Mutations in a nanobody designed against a Streptomyces glnII-region protein

The target was the uncharacterized protein in the glnII region of Streptomyces viridochromogenes.

Target sequence: MEIWINPACSKCRSAVQLLDAEGADYTVRRYLEDVPSEDEIRQVLDRLGLEPWDITRTQEAEAKELGVKEWARDASARDQWIKALAEHPKLIQRPIITADDGTAVVGRTDEAVRDALSR

Starting nanobody (VHH), numbered sequentially along the chain: EVQLVESGGGLVQPGRSLTLSCAASGFIEDFNTVGWYRQAPGKQRELVAAIFFGVPIYADSVKGRFTISRDNAKNSIYLQMNSLRPEDTALYYCAAKNKDRYLRDDYWGQGTQVTVSS

The two are predicted to dock like this:
Amino acid sequence: MEIWINPACSKCRSAVQLLDAEGADYTVRRYLEDVPSEDEIRQVLDRLGLEPWDITRTQEAEAKELGVKEWARDASARDQWIKALAEHPKLIQRPIITADDGTAVVGRTDEAVRDALSR
Amino acid sequence: EVQLVESGGGLVQPGRSLTLSCAASGFIEDFNTVGWYRQAPGKQRELVAAIFFGVPIYADSVKGRFTISRDNAKNSIYLQMNSLRPEDTALYYCAAKNKDRYLRDDYWGQGTQVTVSS
């Protein structure tokens, strides 16, 4: 199990607290320090079963400066969104938990974190 | 290689305080996670408090009552436990861990018993 985390984020700390309480064996990726490539973002989107706009924090200043709310949410803009996440990793919604079966969830609730543990 | 030795456990009345200490034989600053875990009879080991990549984290049940600290010069980790409750009764373990995607190390102490009873 791998978790993409910002230690300053309360939802990330809540996820880690729950994983530790359940005795989970996980590794940490600090994605703001060890920035994912576009290919790694494509891979994690496939594991999530989501699109890049589903995991973009559109209320961030960088998202507003880029105007991401005006971007198409379809195949024509998909690479544009992925490039933006790679260049501006603060836009990536967190935490992202890759379960042992290779699927992933966005772990912002206890239910989502427990779901990842069951996989 | 790191050896961890806990001390400061004991029997105390509810509402009292204890300070747990953990002395390490190796450099605790080489670990990205250091902290305290506890196990009550018939329960799984759970997080109490840790310094996680330099940020203190706490179990919800201890927030506002417990404070974790680290002294790198003394190579030691401390847990200040205030306003103790019977449900805090457990065997308390010190741990030093690396949770890096490239390096996994877990070292544990033997534990020190804390019993909160009237």

All structures and outcomes described here were predicted by computation, and none was measured.

The first design carried V55T+Y58Q in CDR2 and D100L in CDR3. The starting nanobody had no reliable placement on the target, so the old residues had no assignable contacts. The two scored about the same, and the start was kept. Making CDR2 more polar while removing a charge from CDR3 left the placement uncertain.

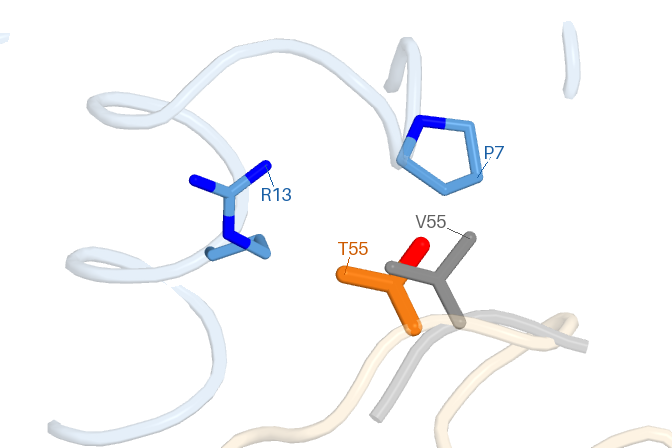
Binder mutation V55T with target P7 and R13; close-ups show the old side chain in gray, the new one in orange and target residues in blue. Throughout, dashed lines are the polar contacts of just the one model drawn; some don't hold up in repeat predictions, and the text doesn't count them.

F53D+V55E+I57Q replaced three hydrophobic CDR2 residues of the start with acidic or polar ones. This design scored as poorly as the start and was set aside. With no dependable binding mode, there were no contacts to interpret.

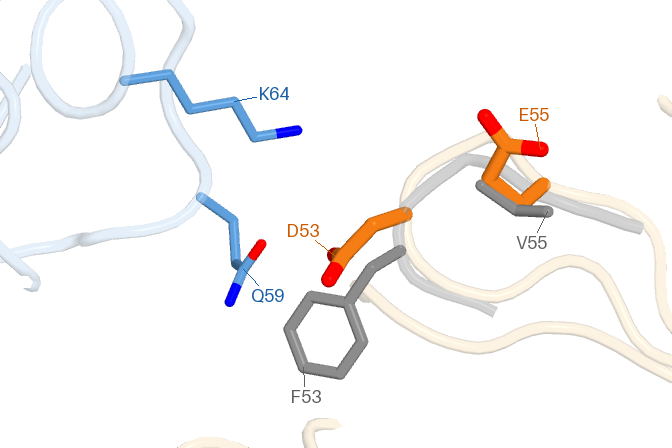
F53D+V55E with target Q59 and K64, the old binder superimposed on the new pose.

Y58I+R101V+Y102H put an aliphatic side chain in CDR2 and, in CDR3, removed a positive charge and shrank an aromatic ring. It scored level with the start, which remained the best design so far. Its position on the target was again unresolved.

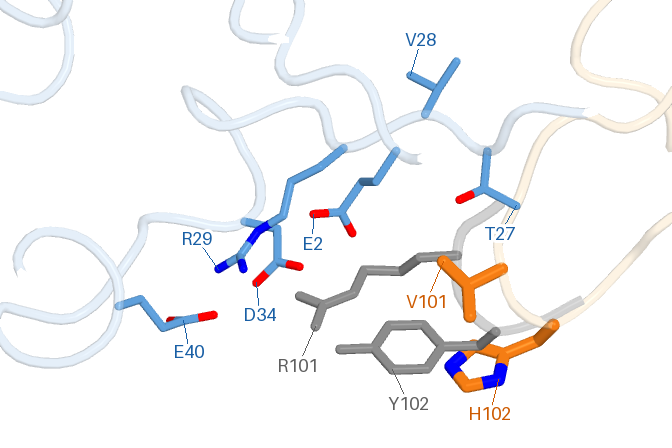
R101V+Y102H with target E2, T27, V28, R29, D34 and E40.

D100Q exchanged a CDR3 carboxylate for a longer, neutral amide. The result scored neither above nor below the start and was not kept. Removing this charge was not enough to define an interface.

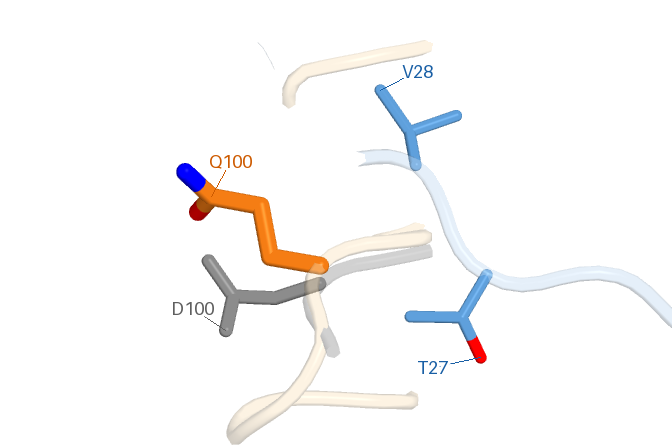
D100Q with target T27 and V28.

F53D+R101S+R104Y added an acid to CDR2 and took both arginines from CDR3. The design scored as low as the start and was dropped. This more negative paratope also lacked a credible docking position.

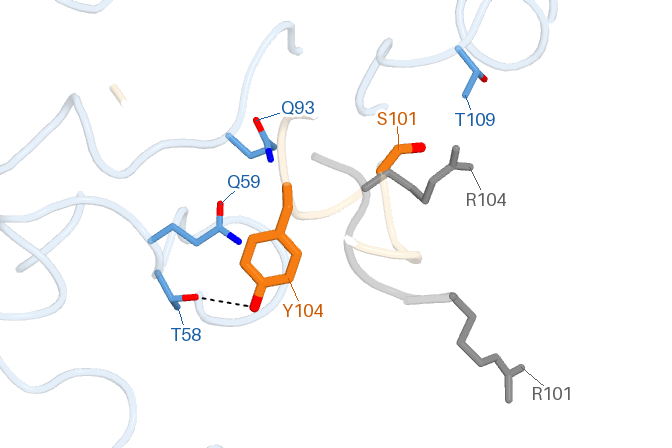
R101S+R104Y with target T58, Q59, Q93 and T109, the old binder superimposed on the new pose.

F52I+D100E+L103G removed a ring from CDR2, lengthened a CDR3 acid and replaced a CDR3 leucine with flexible glycine. It tied with the start, which was retained. The predicted complex was too uncertain to explain the result.

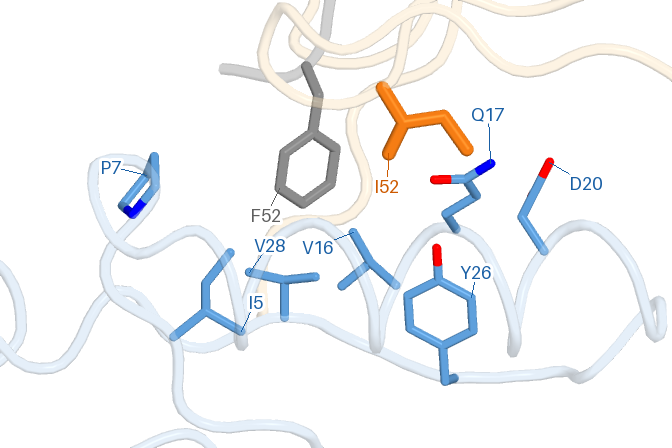
F52I with target I5, P7, V16, Q17, D20, Y26 and V28.

P56Y replaced a CDR2 proline, whose contacts in the start were likewise unknown. This design scored above the start and became the best design so far. The nanobody now had a defined placement, although Y56 itself made no persistent contact with the target. Direct contacts therefore did not explain the gain. Proline restricts the backbone, and its removal may have let neighboring CDR2 residues fit the target.

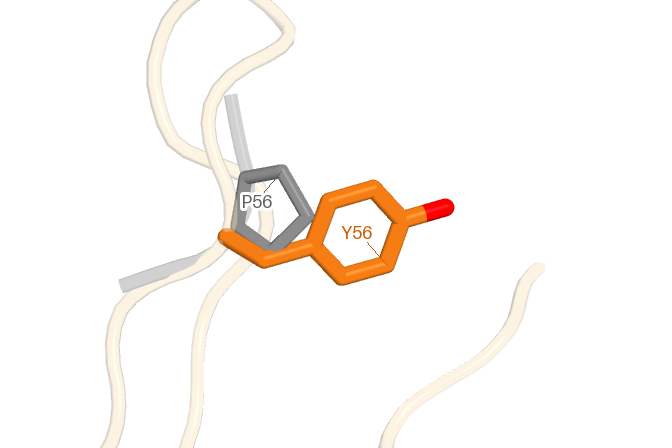
P56Y, with no target residue near enough to be drawn.

F52I was then made on the P56Y background. The ring of binder F52 had rested against target I5, V16 and V28, a hydrophobic patch formed by strand and helix residues. The mutant scored far below the best design so far and was discarded. It could no longer be placed reliably. Isoleucine is also hydrophobic, so the patch probably needed the size or flat shape of phenylalanine.

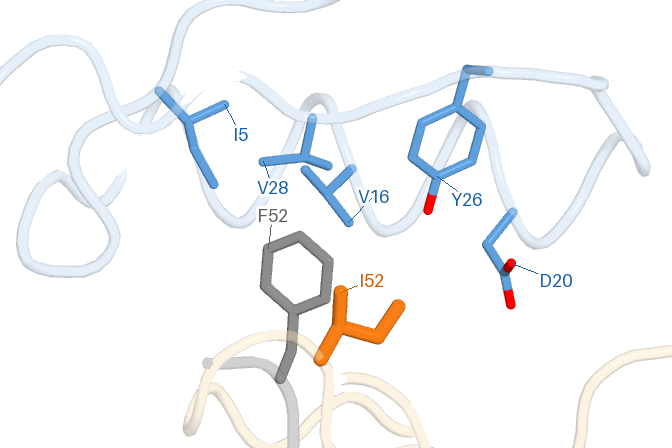
F52I with target I5, V16, D20, Y26 and V28.

I57M+K99R+D100E was also built on P56Y. In CDR2, I57 had lain against target helix residues R13 and Q17. In CDR3, K99 had contacted target Y26 and V28, with a main-chain hydrogen bond to V28, while D100 only grazed target T27 and V28. The design scored above its parent, and all three mutations were carried forward. M57 kept the same partners, and R99 retained the Y26 packing and the main-chain bond. E100 formed a salt bridge with target R30, and binder F52 traded target V28 for P7. The longer reach of glutamate may have helped, but its contribution was not isolated.

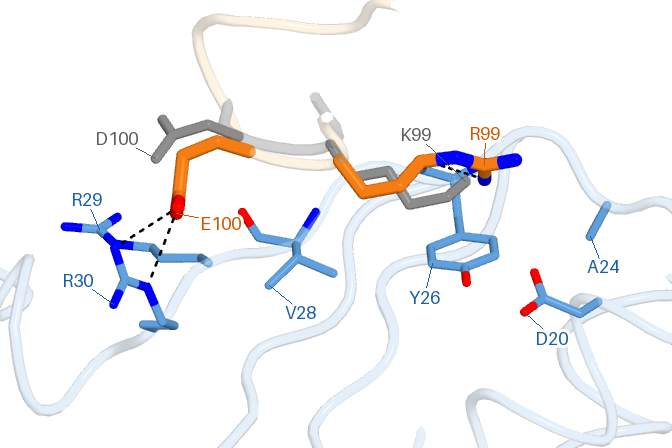
K99R+D100E with target D20, A24, Y26, V28, R29 and R30.

F52I was next introduced into this new background, where the phenylalanine touched target I5, P7 and V16. It scored far below the best design so far, and F52 was retained. The defined placement disappeared again, suggesting that the changes at positions 57, 99 and 100 had not relieved the dependence on this ring.

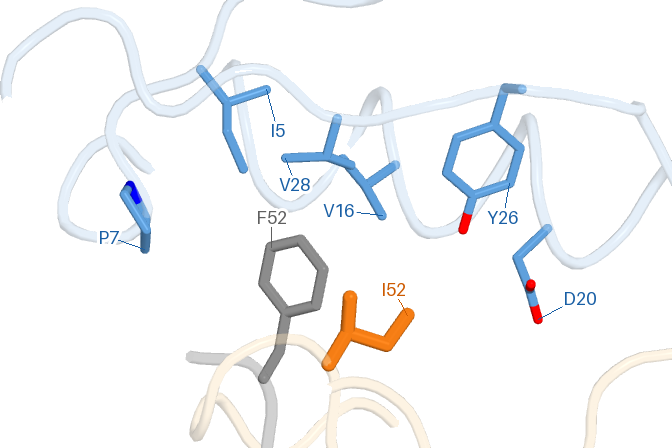
F52I with target I5, P7, V16, D20, Y26 and V28.

V55L+M57Q+R99Y altered both loops. Binder V55 had touched target P7 and R13, M57 had touched target R13 and Q17, and R99 had lain against target Y26 while bonding to the V28 backbone. Scoring far above its parent, this became the best design so far. L55 contacted target P7 and A8, and Q57 kept target R13. Y99 covered target V16 and V28 and hydrogen-bonded to target D20.

The surrounding interface also shifted. Binder F52 gained target R13, binder K97 formed a salt bridge with target D20, and E100 took over the main-chain bond to target V28. Binder F53 lost target V28, and the salt bridges from E100 to target R30 and from R104 to target D25 disappeared. Tyrosine plausibly suited this site because its ring could bury the valines while its hydroxyl reached the neighboring acid, although the gain belonged to the three mutations together.

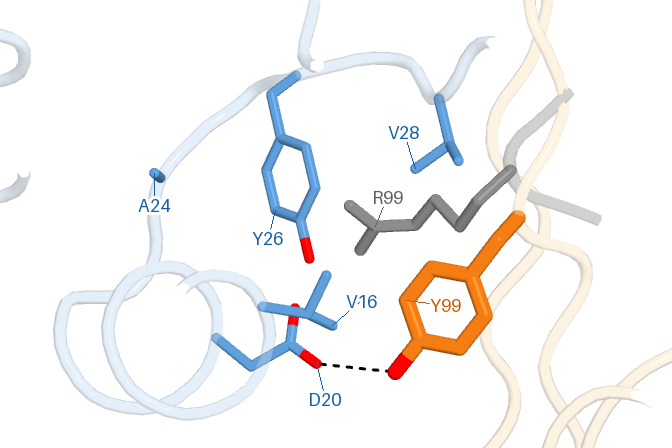
R99Y with target V16, D20, A24, Y26 and V28.

F52I+Q57M+Y99R was made from that design. There, F52 had contacted target P7, R13 and V16, Q57 had contacted target R13, and Y99 had engaged target V16, V28 and D20. The combination scored far below its parent and was not kept. No trustworthy interface remained. The earlier F52I results made that mutation a likely cause, but the other two could have contributed.

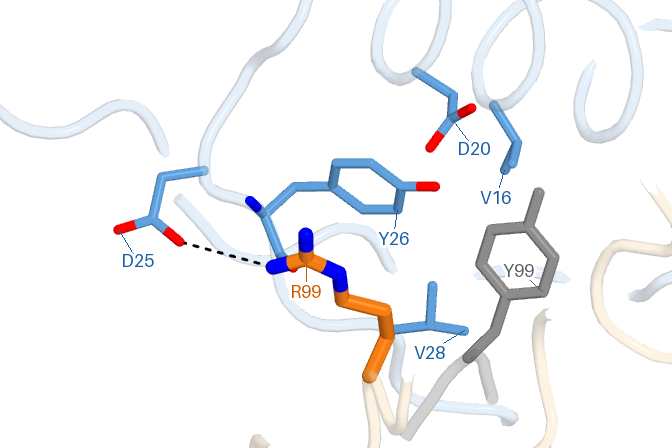
Y99R with target V16, D20, D25, Y26 and V28.

Q57I+Y99R+E100D came from the same parent, in which Q57 met target R13, Y99 met target V16, V28 and D20, and E100 bonded to the target V28 backbone. It scored far below the best design so far and was rejected. I57 touched target R13 and Q17. R99 formed a salt bridge with target D20, lay against target Y26 and V28 and hydrogen-bonded to their backbones, whereas D100 only brushed target T27 and V28. Binder Y37 gained packing and a hydrogen bond with target D20. Binder F52 exchanged target P7 and R13 for V28, and binder R101 lost a backbone hydrogen bond to target T27. The new polar contacts apparently did not compensate for losing the tyrosine ring and rearranging the loops' contacts, though no single mutation could be blamed.

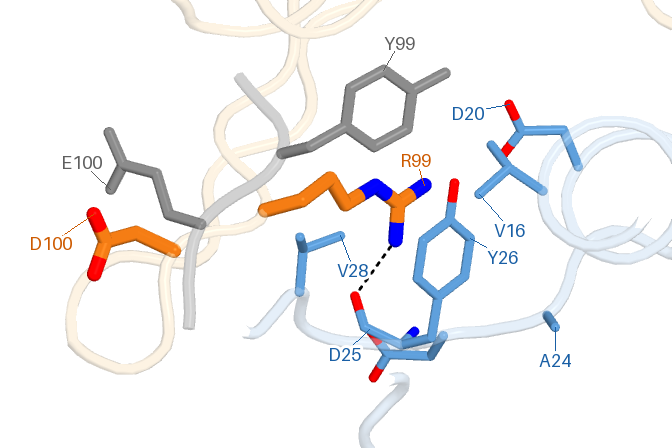
Y99R+E100D with target V16, D20, A24, D25, Y26 and V28.

Q57M alone replaced the glutamine beside target R13 with a nonpolar side chain of similar length. The design scored about level with its parent, so Q57 stayed. M57 reached target Q17 as well as R13, Y99 gained target Y26, and R104 lost its packing against target T27. Position 57 thus appeared to accept either residue, which made Q57M an unlikely cause of the drop with F52I+Q57M+Y99R.

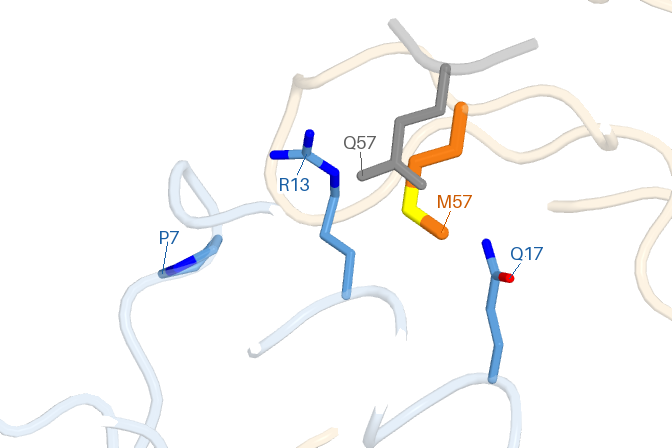
Q57M with target P7, R13 and Q17.

The best design overall carried V55L+P56Y+I57Q+K99Y+D100E. It scored far above the start, and its interface was predicted with moderate confidence.

Final sequence: EVQLVESGGGLVQPGRSLTLSCAASGFIEDFNTVGWYRQAPGKQRELVAAIFFGLYQYADSVKGRFTISRDNAKNSIYLQMNSLRPEDTALYYCAAKNYERYLRDDYWGQGTQVTVSS

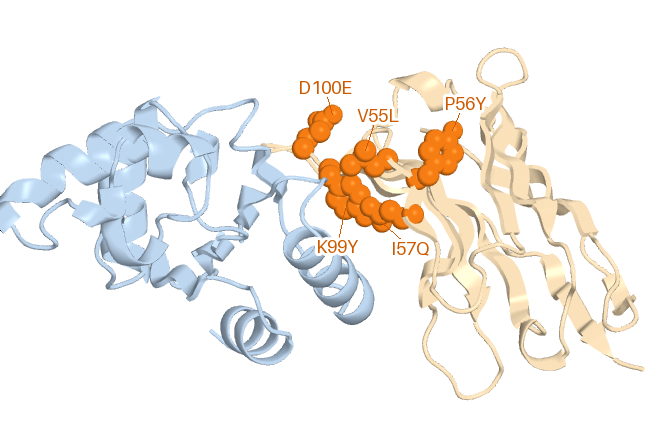
The final complex, with the target in pale blue, the binder in pale orange and side chains that differ from the start as orange spheres.

The predictions favored a binder that covered the target's hydrophobic surface around P7, V16 and V28 and met the nearby acids with polar or basic groups. In CDR2, the clearest preference was for phenylalanine at 52, against target P7, R13 and V16. It was supported by F53 on target P7 and R30 and by L55 on target P7 and A8. Tyrosine was preferred to proline at 56, and either glutamine or methionine served at 57.

In CDR3, the favored design placed an aromatic hydrogen-bond donor, Y99, across target V16, V28 and D20, and paired the backbones of E100 and R101 with target V28. Binder K97 and R104 formed salt bridges with target D20, and R104 also engaged target Y26 and T27. Binder R101 paired with target E2, D34 and E40 despite lying against the like-charged target R29. The case for these basic residues rested on modelled contacts, since none was mutated alone. The predictions argued most directly against isoleucine at 52, and also against the combination Q57I+Y99R+E100D.